The starting design is a nanobody of 121 residues, modelled against a helical surface of a Crp/Fnr family transcriptional regulator from Pseudomonadota.

Target sequence: MKDWEKRMLAAARDLEEGERETVIGFAEYLGQRGEKEERPTPEPVDIPRPEKESVVKAIRRLSATYPMLDKAKMLDETSQLMAEHTLQGREADSVIDELETVFYRHYERNFGTAGEDGE

Starting nanobody: EVQLVESGGGLVQPGGSLRLSCAASGFTGIVLHKAWYRQAPGKGRELVAGIFFSGRTNYADSVKGRFTISRDNAKNTLYLQMNSLRPEDTAVYYCAAATFDPRRGQFLGHWGQGTLVTVSS

Numbering runs sequentially along each chain and follows no antibody scheme. The nanobody's CDR1 lies over target F26, M82 and A83, while CDR2 gathers around target D76. CDR3 reaches a nonpolar patch that includes target V56 and I59, and framework residues Y37 and W111 rest on target L87. All structures and effects on binding described here are computed predictions, not measurements.

The first design carries H33Y, at a CDR1 histidine that rests on target A83. The mutant looks like a large improvement in predicted binding and is carried forward. Tyrosine touches the same alanine, so the contacts alone do not explain the gain. Its larger ring may cover this small nonpolar residue more fully.

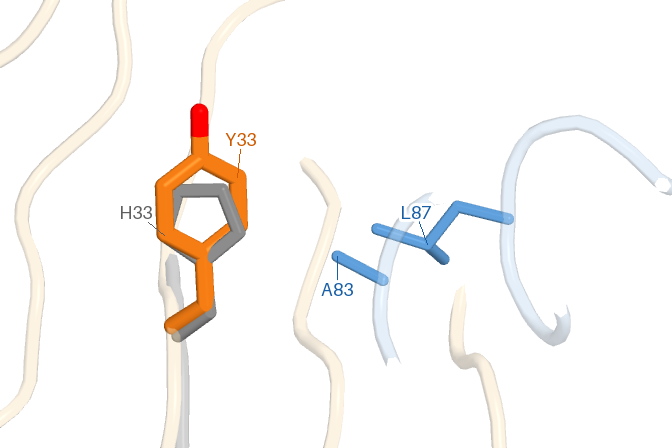
H33Y near target A83 and L87, with the old binder laid onto the new pose, the old side chain gray, the new one orange and target residues blue. Each close-up shows one of several predicted models, with close polar atoms joined by dashes; the description keeps to bonds found in a majority of the models.

F52K replaces a CDR2 phenylalanine that lies across target D76, S79 and Q80. Its predicted effect, relative to the best design so far, is to reduce binding, so F52 stays. The lysine touches only target D76. A positive charge near this acid apparently cannot replace a broad ring laid along the helix.

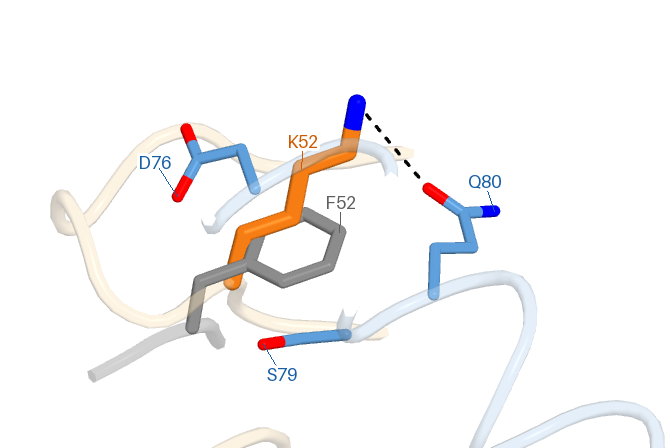
F52K beside target D76, S79 and Q80.

The next design combines F53L and F107Y. In CDR2, F53 touches target L75, and in CDR3, F107 sits against target V55, V56, I59 and M82. Here the pair raises predicted binding, and both mutations are kept. L53 only grazes target L75, while Y107 retains target V56, I59 and M82 and adds a hydrogen bond to target Y29. That bond may help, but neither mutation can be credited separately.

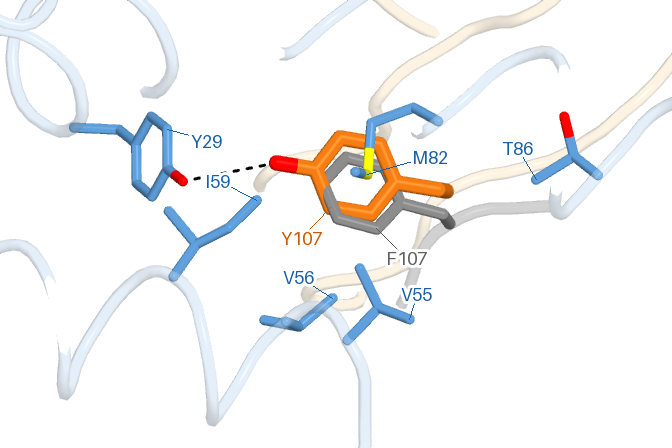
F107Y among target Y29, V55, V56, I59 and M82.

L32V shortens a CDR1 leucine that leans on target F26. This mutant is expected to bind far less avidly than the best design so far and is set aside. Valine contacts target S79 instead, and the backbone of binder P102 gains a hydrogen bond to target R60. A shorter side chain that branches near the backbone probably fills leucine's space poorly.

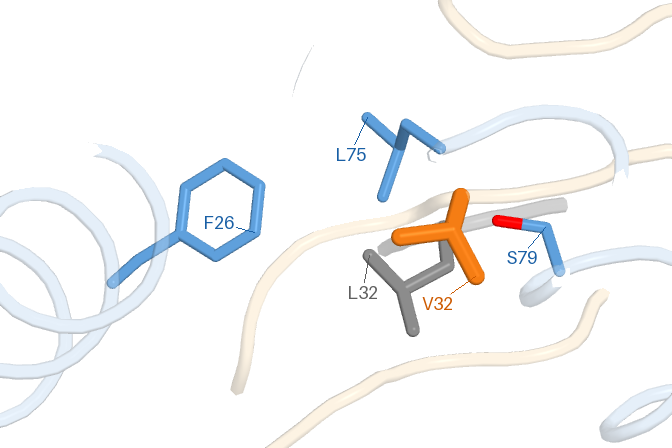
L32V with target F26, L75 and S79.

I30L and L32H change two CDR1 residues that both touch target F26, with I30 also reaching target T22. Modelled recognition of the target is poorer than in the best design so far, and neither is kept. L30 holds only target F26, while H32 hydrogen bonds to target S79 and lies against target M82. New polar bonds may not repay lost nonpolar packing, although either mutation could be responsible.

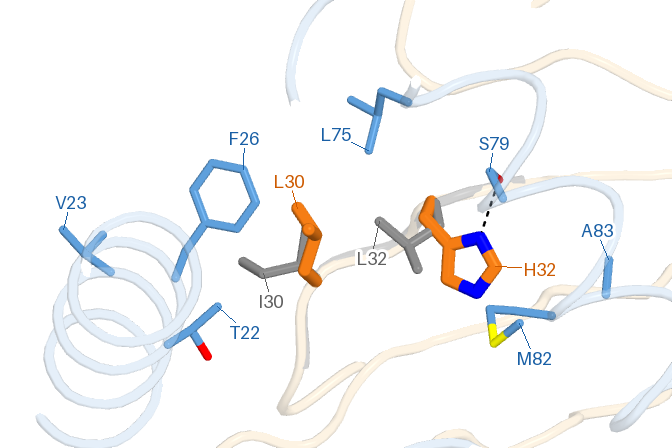
L32H and I30L near target T22, F26, S79 and M82.

F52R and S54T alter the CDR2 ring spanning target D76, S79 and Q80 and the serine that hydrogen bonds to target D76. Against the best design so far, the prediction is far worse, and both are dropped. The complex cannot be modelled with confidence, so there are no reliable new contacts to interpret.

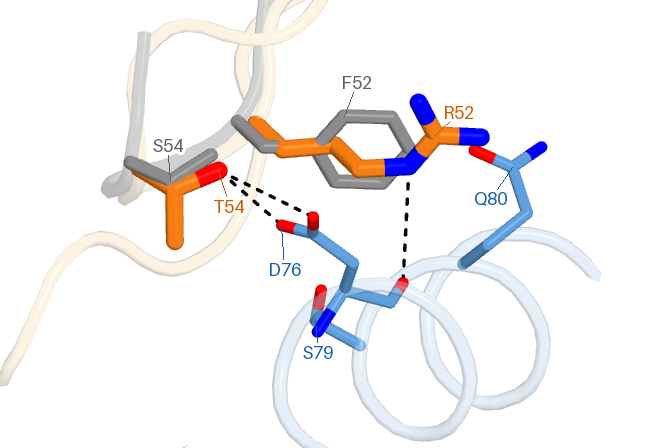
F52R and S54T with target D76, S79 and Q80.

Another design pairs S54N with Y107L. The serine bonds to target D76, and the tyrosine bonds to target Y29 while covering target V56, I59 and M82. The mutant looks like a large step backward in predicted binding and is discarded. N54 preserves the bond to target D76, but binder F52 loses its contact there. L107 touches target M82 and T86, giving up the tyrosine's other partners. The cost could arise in either loop.

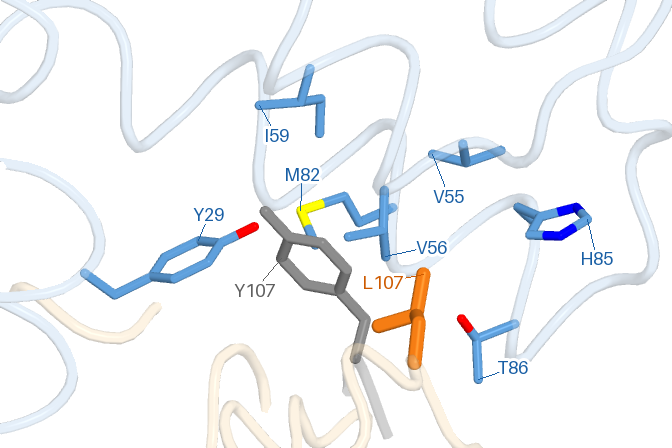
Y107L among target Y29, V56, I59, M82 and T86.

R56Y replaces the CDR2 arginine that forms a salt bridge with target D76. It does essentially nothing to computed binding, and R56 remains. Tyrosine scarcely reaches the aspartate, which suggests that the salt bridge contributes little, as is common for charge pairs exposed to water.

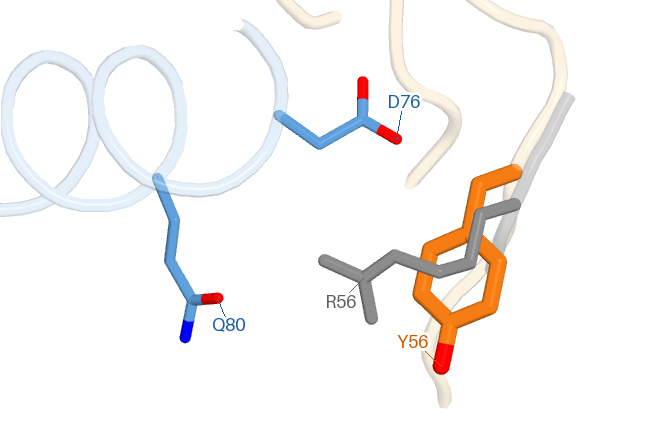
R56Y beside target D76 and Q80.

Y107D puts a small acid in place of the ring that contacts target Y29, V56, I59 and M82. Here the mutation keeps predicted binding steady, and Y107 is retained. Aspartate loses the hydrogen bond but touches target V56, M82 and T86. Meanwhile binder L32 gains target S79 and M82, and binder F100 gains target V56. Neighbors may compensate, and the bond to target Y29 appears dispensable.

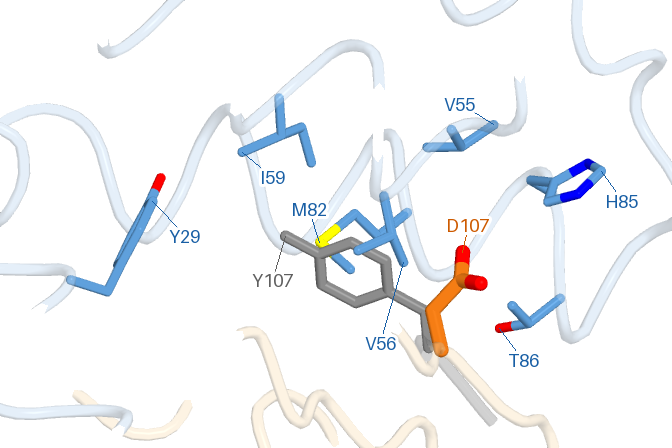
Y107D among target Y29, V56, I59, M82 and T86.

Y107Q and L108S change that same tyrosine and the adjacent leucine, which only brushes target T86. This mutant is expected to bind about as well as the best design so far, which stays unchanged. Q107 lies against target V55, V56, M82 and T86, S108 remains peripheral, and binder L32 and F100 again pick up contacts. An aromatic ring seems optional at binder position 107.

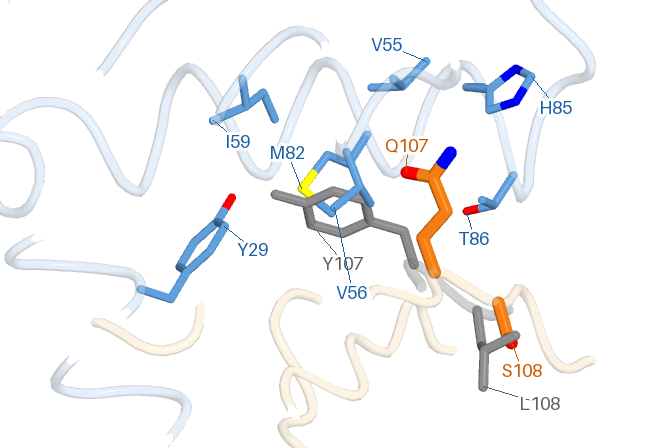
Y107Q and L108S near target V55, V56, M82 and T86.

A98L enlarges a CDR3 alanine that touches target A83 and L87. Predicted recognition improves over the best design so far, and the mutation is carried forward. Leucine spans target S79, M82, A83 and T86, probably filling space along the helix that a methyl group leaves empty. Elsewhere, binder L32 gains target L75, and binder Y37 loses its hydrogen bond to target Q88.

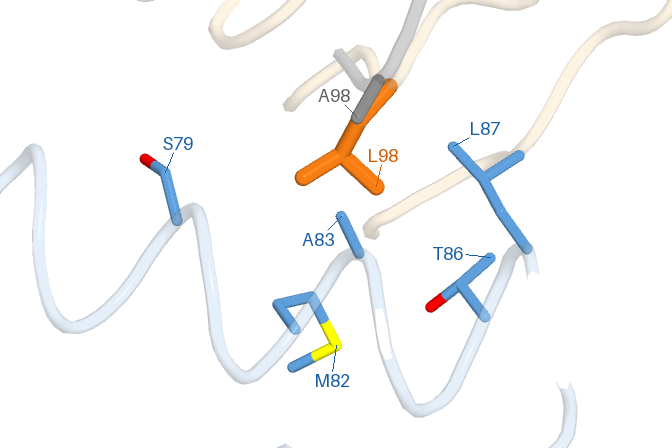
A98L against target S79, M82, A83, T86 and L87.

F52M and Y107F come next. F52 still covers target D76, S79 and Q80, while Y107 now rests on target V56, I59 and M82 without its hydrogen bond. Compared with the best design so far, predicted binding is worse, and neither is adopted. F107 keeps the same partners, whereas M52 misses target S79, and binder L32, L53 and P102 also lose contacts. Removal of the ring at 52 is a plausible cause, though this pair does not isolate it.

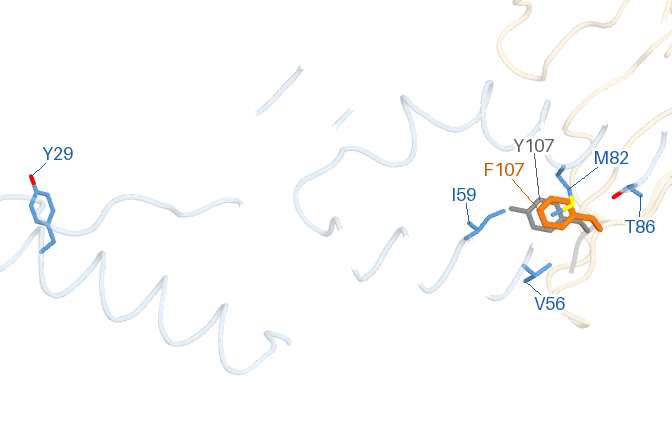
Y107F among target Y29, V56, I59 and M82.

K34E reverses the charge of a CDR1 residue with no persistent target contact. In the prediction it looks like a wash, and K34 stays. Glutamate likewise finds no lasting partner, which probably explains the indifference, although the backbone of binder G105 gains a hydrogen bond to target R60.

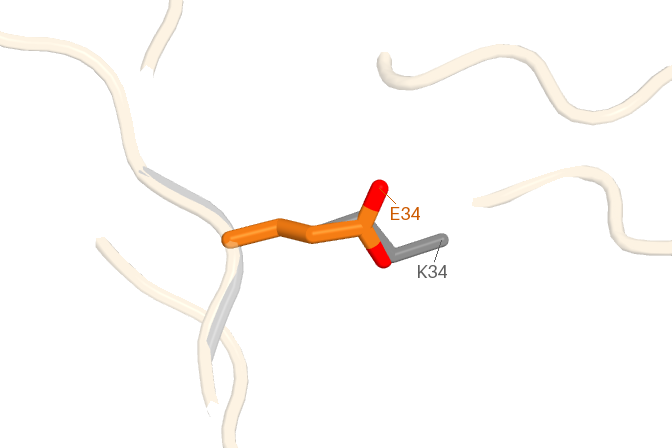
K34E, with no target residue near enough to be drawn.

L32T and R103F replace the CDR1 leucine now touching target L75 and a CDR3 arginine salt-bridged to target E21. Their modelled effect is to reduce binding sharply, and both are rejected. T32 hydrogen bonds to target S79, F103 lies against target E21 and T22, and binder Y107 loses target V56. The result fits a preference for leucine at 32, but the missing salt bridge may also matter.

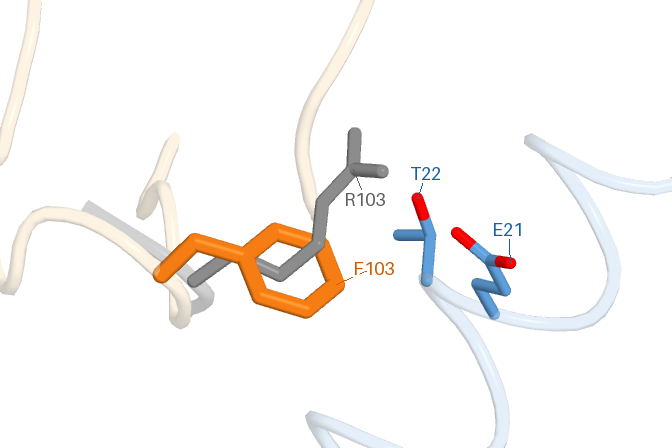
R103F beside target E21 and T22.

F52S exchanges the ring over target D76, S79 and Q80 for a small hydroxyl side chain. Here the mutation lowers predicted binding, so phenylalanine is kept. Serine hydrogen bonds to target D76 but reaches neither of the other residues, and binder L98 also loses target S79. As with lysine, a polar partner for the acid seems worth less than coverage of the helix.

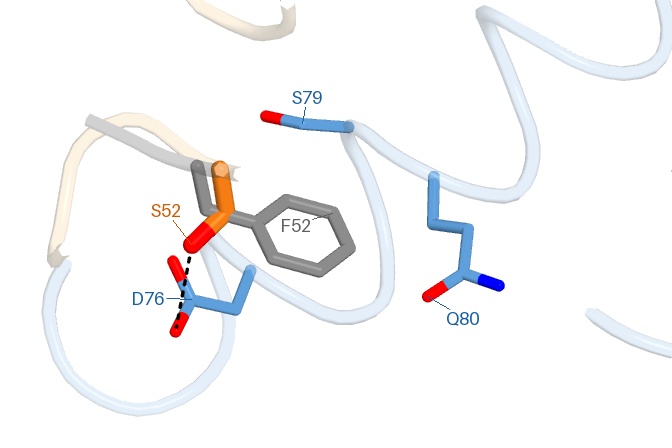
F52S beside target D76, S79 and Q80.

G29N and A96L enlarge a CDR1 glycine that skims target T22 and a CDR3 alanine that sits against target L87. The mutant is expected to bind far less avidly than the best design so far and is not kept. Both positions retain their partners, and the backbone of binder T28 gains a hydrogen bond to target T22, but binder Y37 loses target L87. The leucine may crowd out Y37, or the loop may need glycine's flexibility.

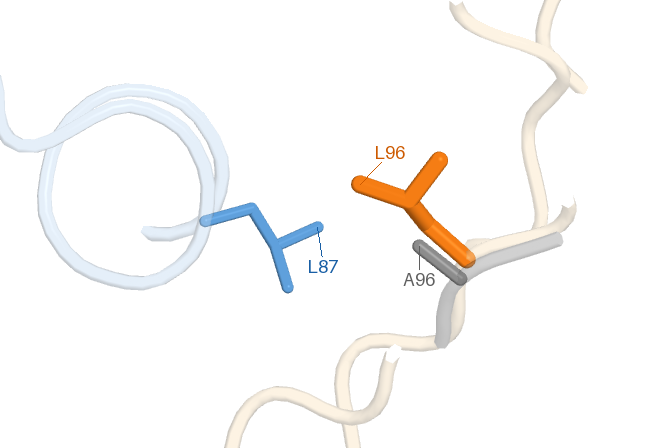
A96L beside target L87.

Y33F removes the hydroxyl from the CDR1 tyrosine resting on target A83. Predicted recognition is about equal to that of the best design so far, and Y33 stays. Phenylalanine makes the same contact, suggesting that the advantage over histidine comes from the larger, less polar ring and owes little to the hydroxyl.

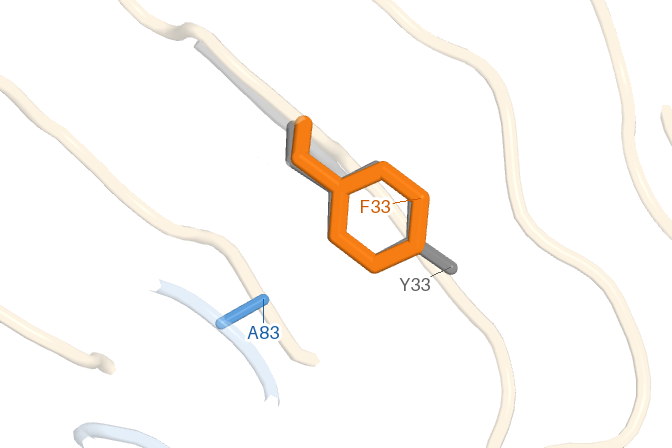
Y33F beside target A83.

The best design overall carries H33Y, F53L, A98L and F107Y. It is predicted to bind far better than the starting design, and its interface is modelled with confidence.

Final nanobody: EVQLVESGGGLVQPGGSLRLSCAASGFTGIVLYKAWYRQAPGKGRELVAGIFLSGRTNYADSVKGRFTISRDNAKNTLYLQMNSLRPEDTAVYYCAALTFDPRRGQYLGHWGQGTLVTVSS

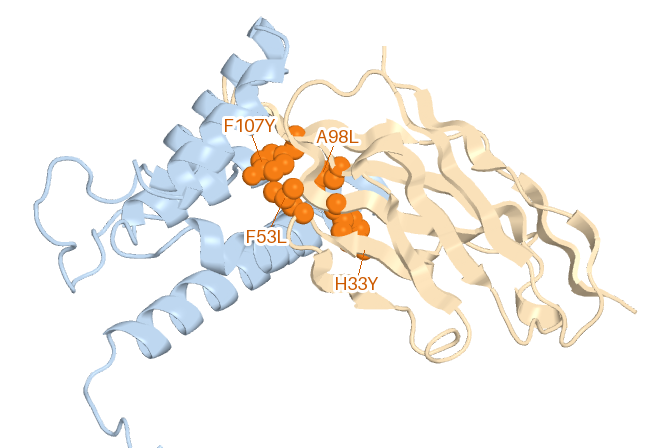
The final complex, with the target pale blue, the binder pale orange and the side chains that differ from the start as orange spheres.

The predictions favor a binder that covers the target's helical surface from L75 to Q88 with well-fitted nonpolar side chains. On the binder, this means tyrosine or phenylalanine at 33 over target A83, phenylalanine at 52 across target D76, S79 and Q80, and leucine at 98 reaching from target S79 to T86. Leucine is also preferred at 32. Binder L53 and Y107 are favored as a pair, ending up against target F26 and the patch around target V56, respectively. There is latitude at binder positions 34, 56 and 108, and 107 tolerates aspartate or glutamine.

The predictions disfavor small or charged replacements for binder F52 and a shorter side chain at 32, and a new hydrogen bond at either site does not rescue a design. They also argue against S54N with Y107L, L32T with R103F, and G29N with A96L, although the share of each mutation is unresolved. The cautious choice is to keep binder G29, S54 and R103, and to leave A96 small where it meets target L87 alongside framework Y37 and W111.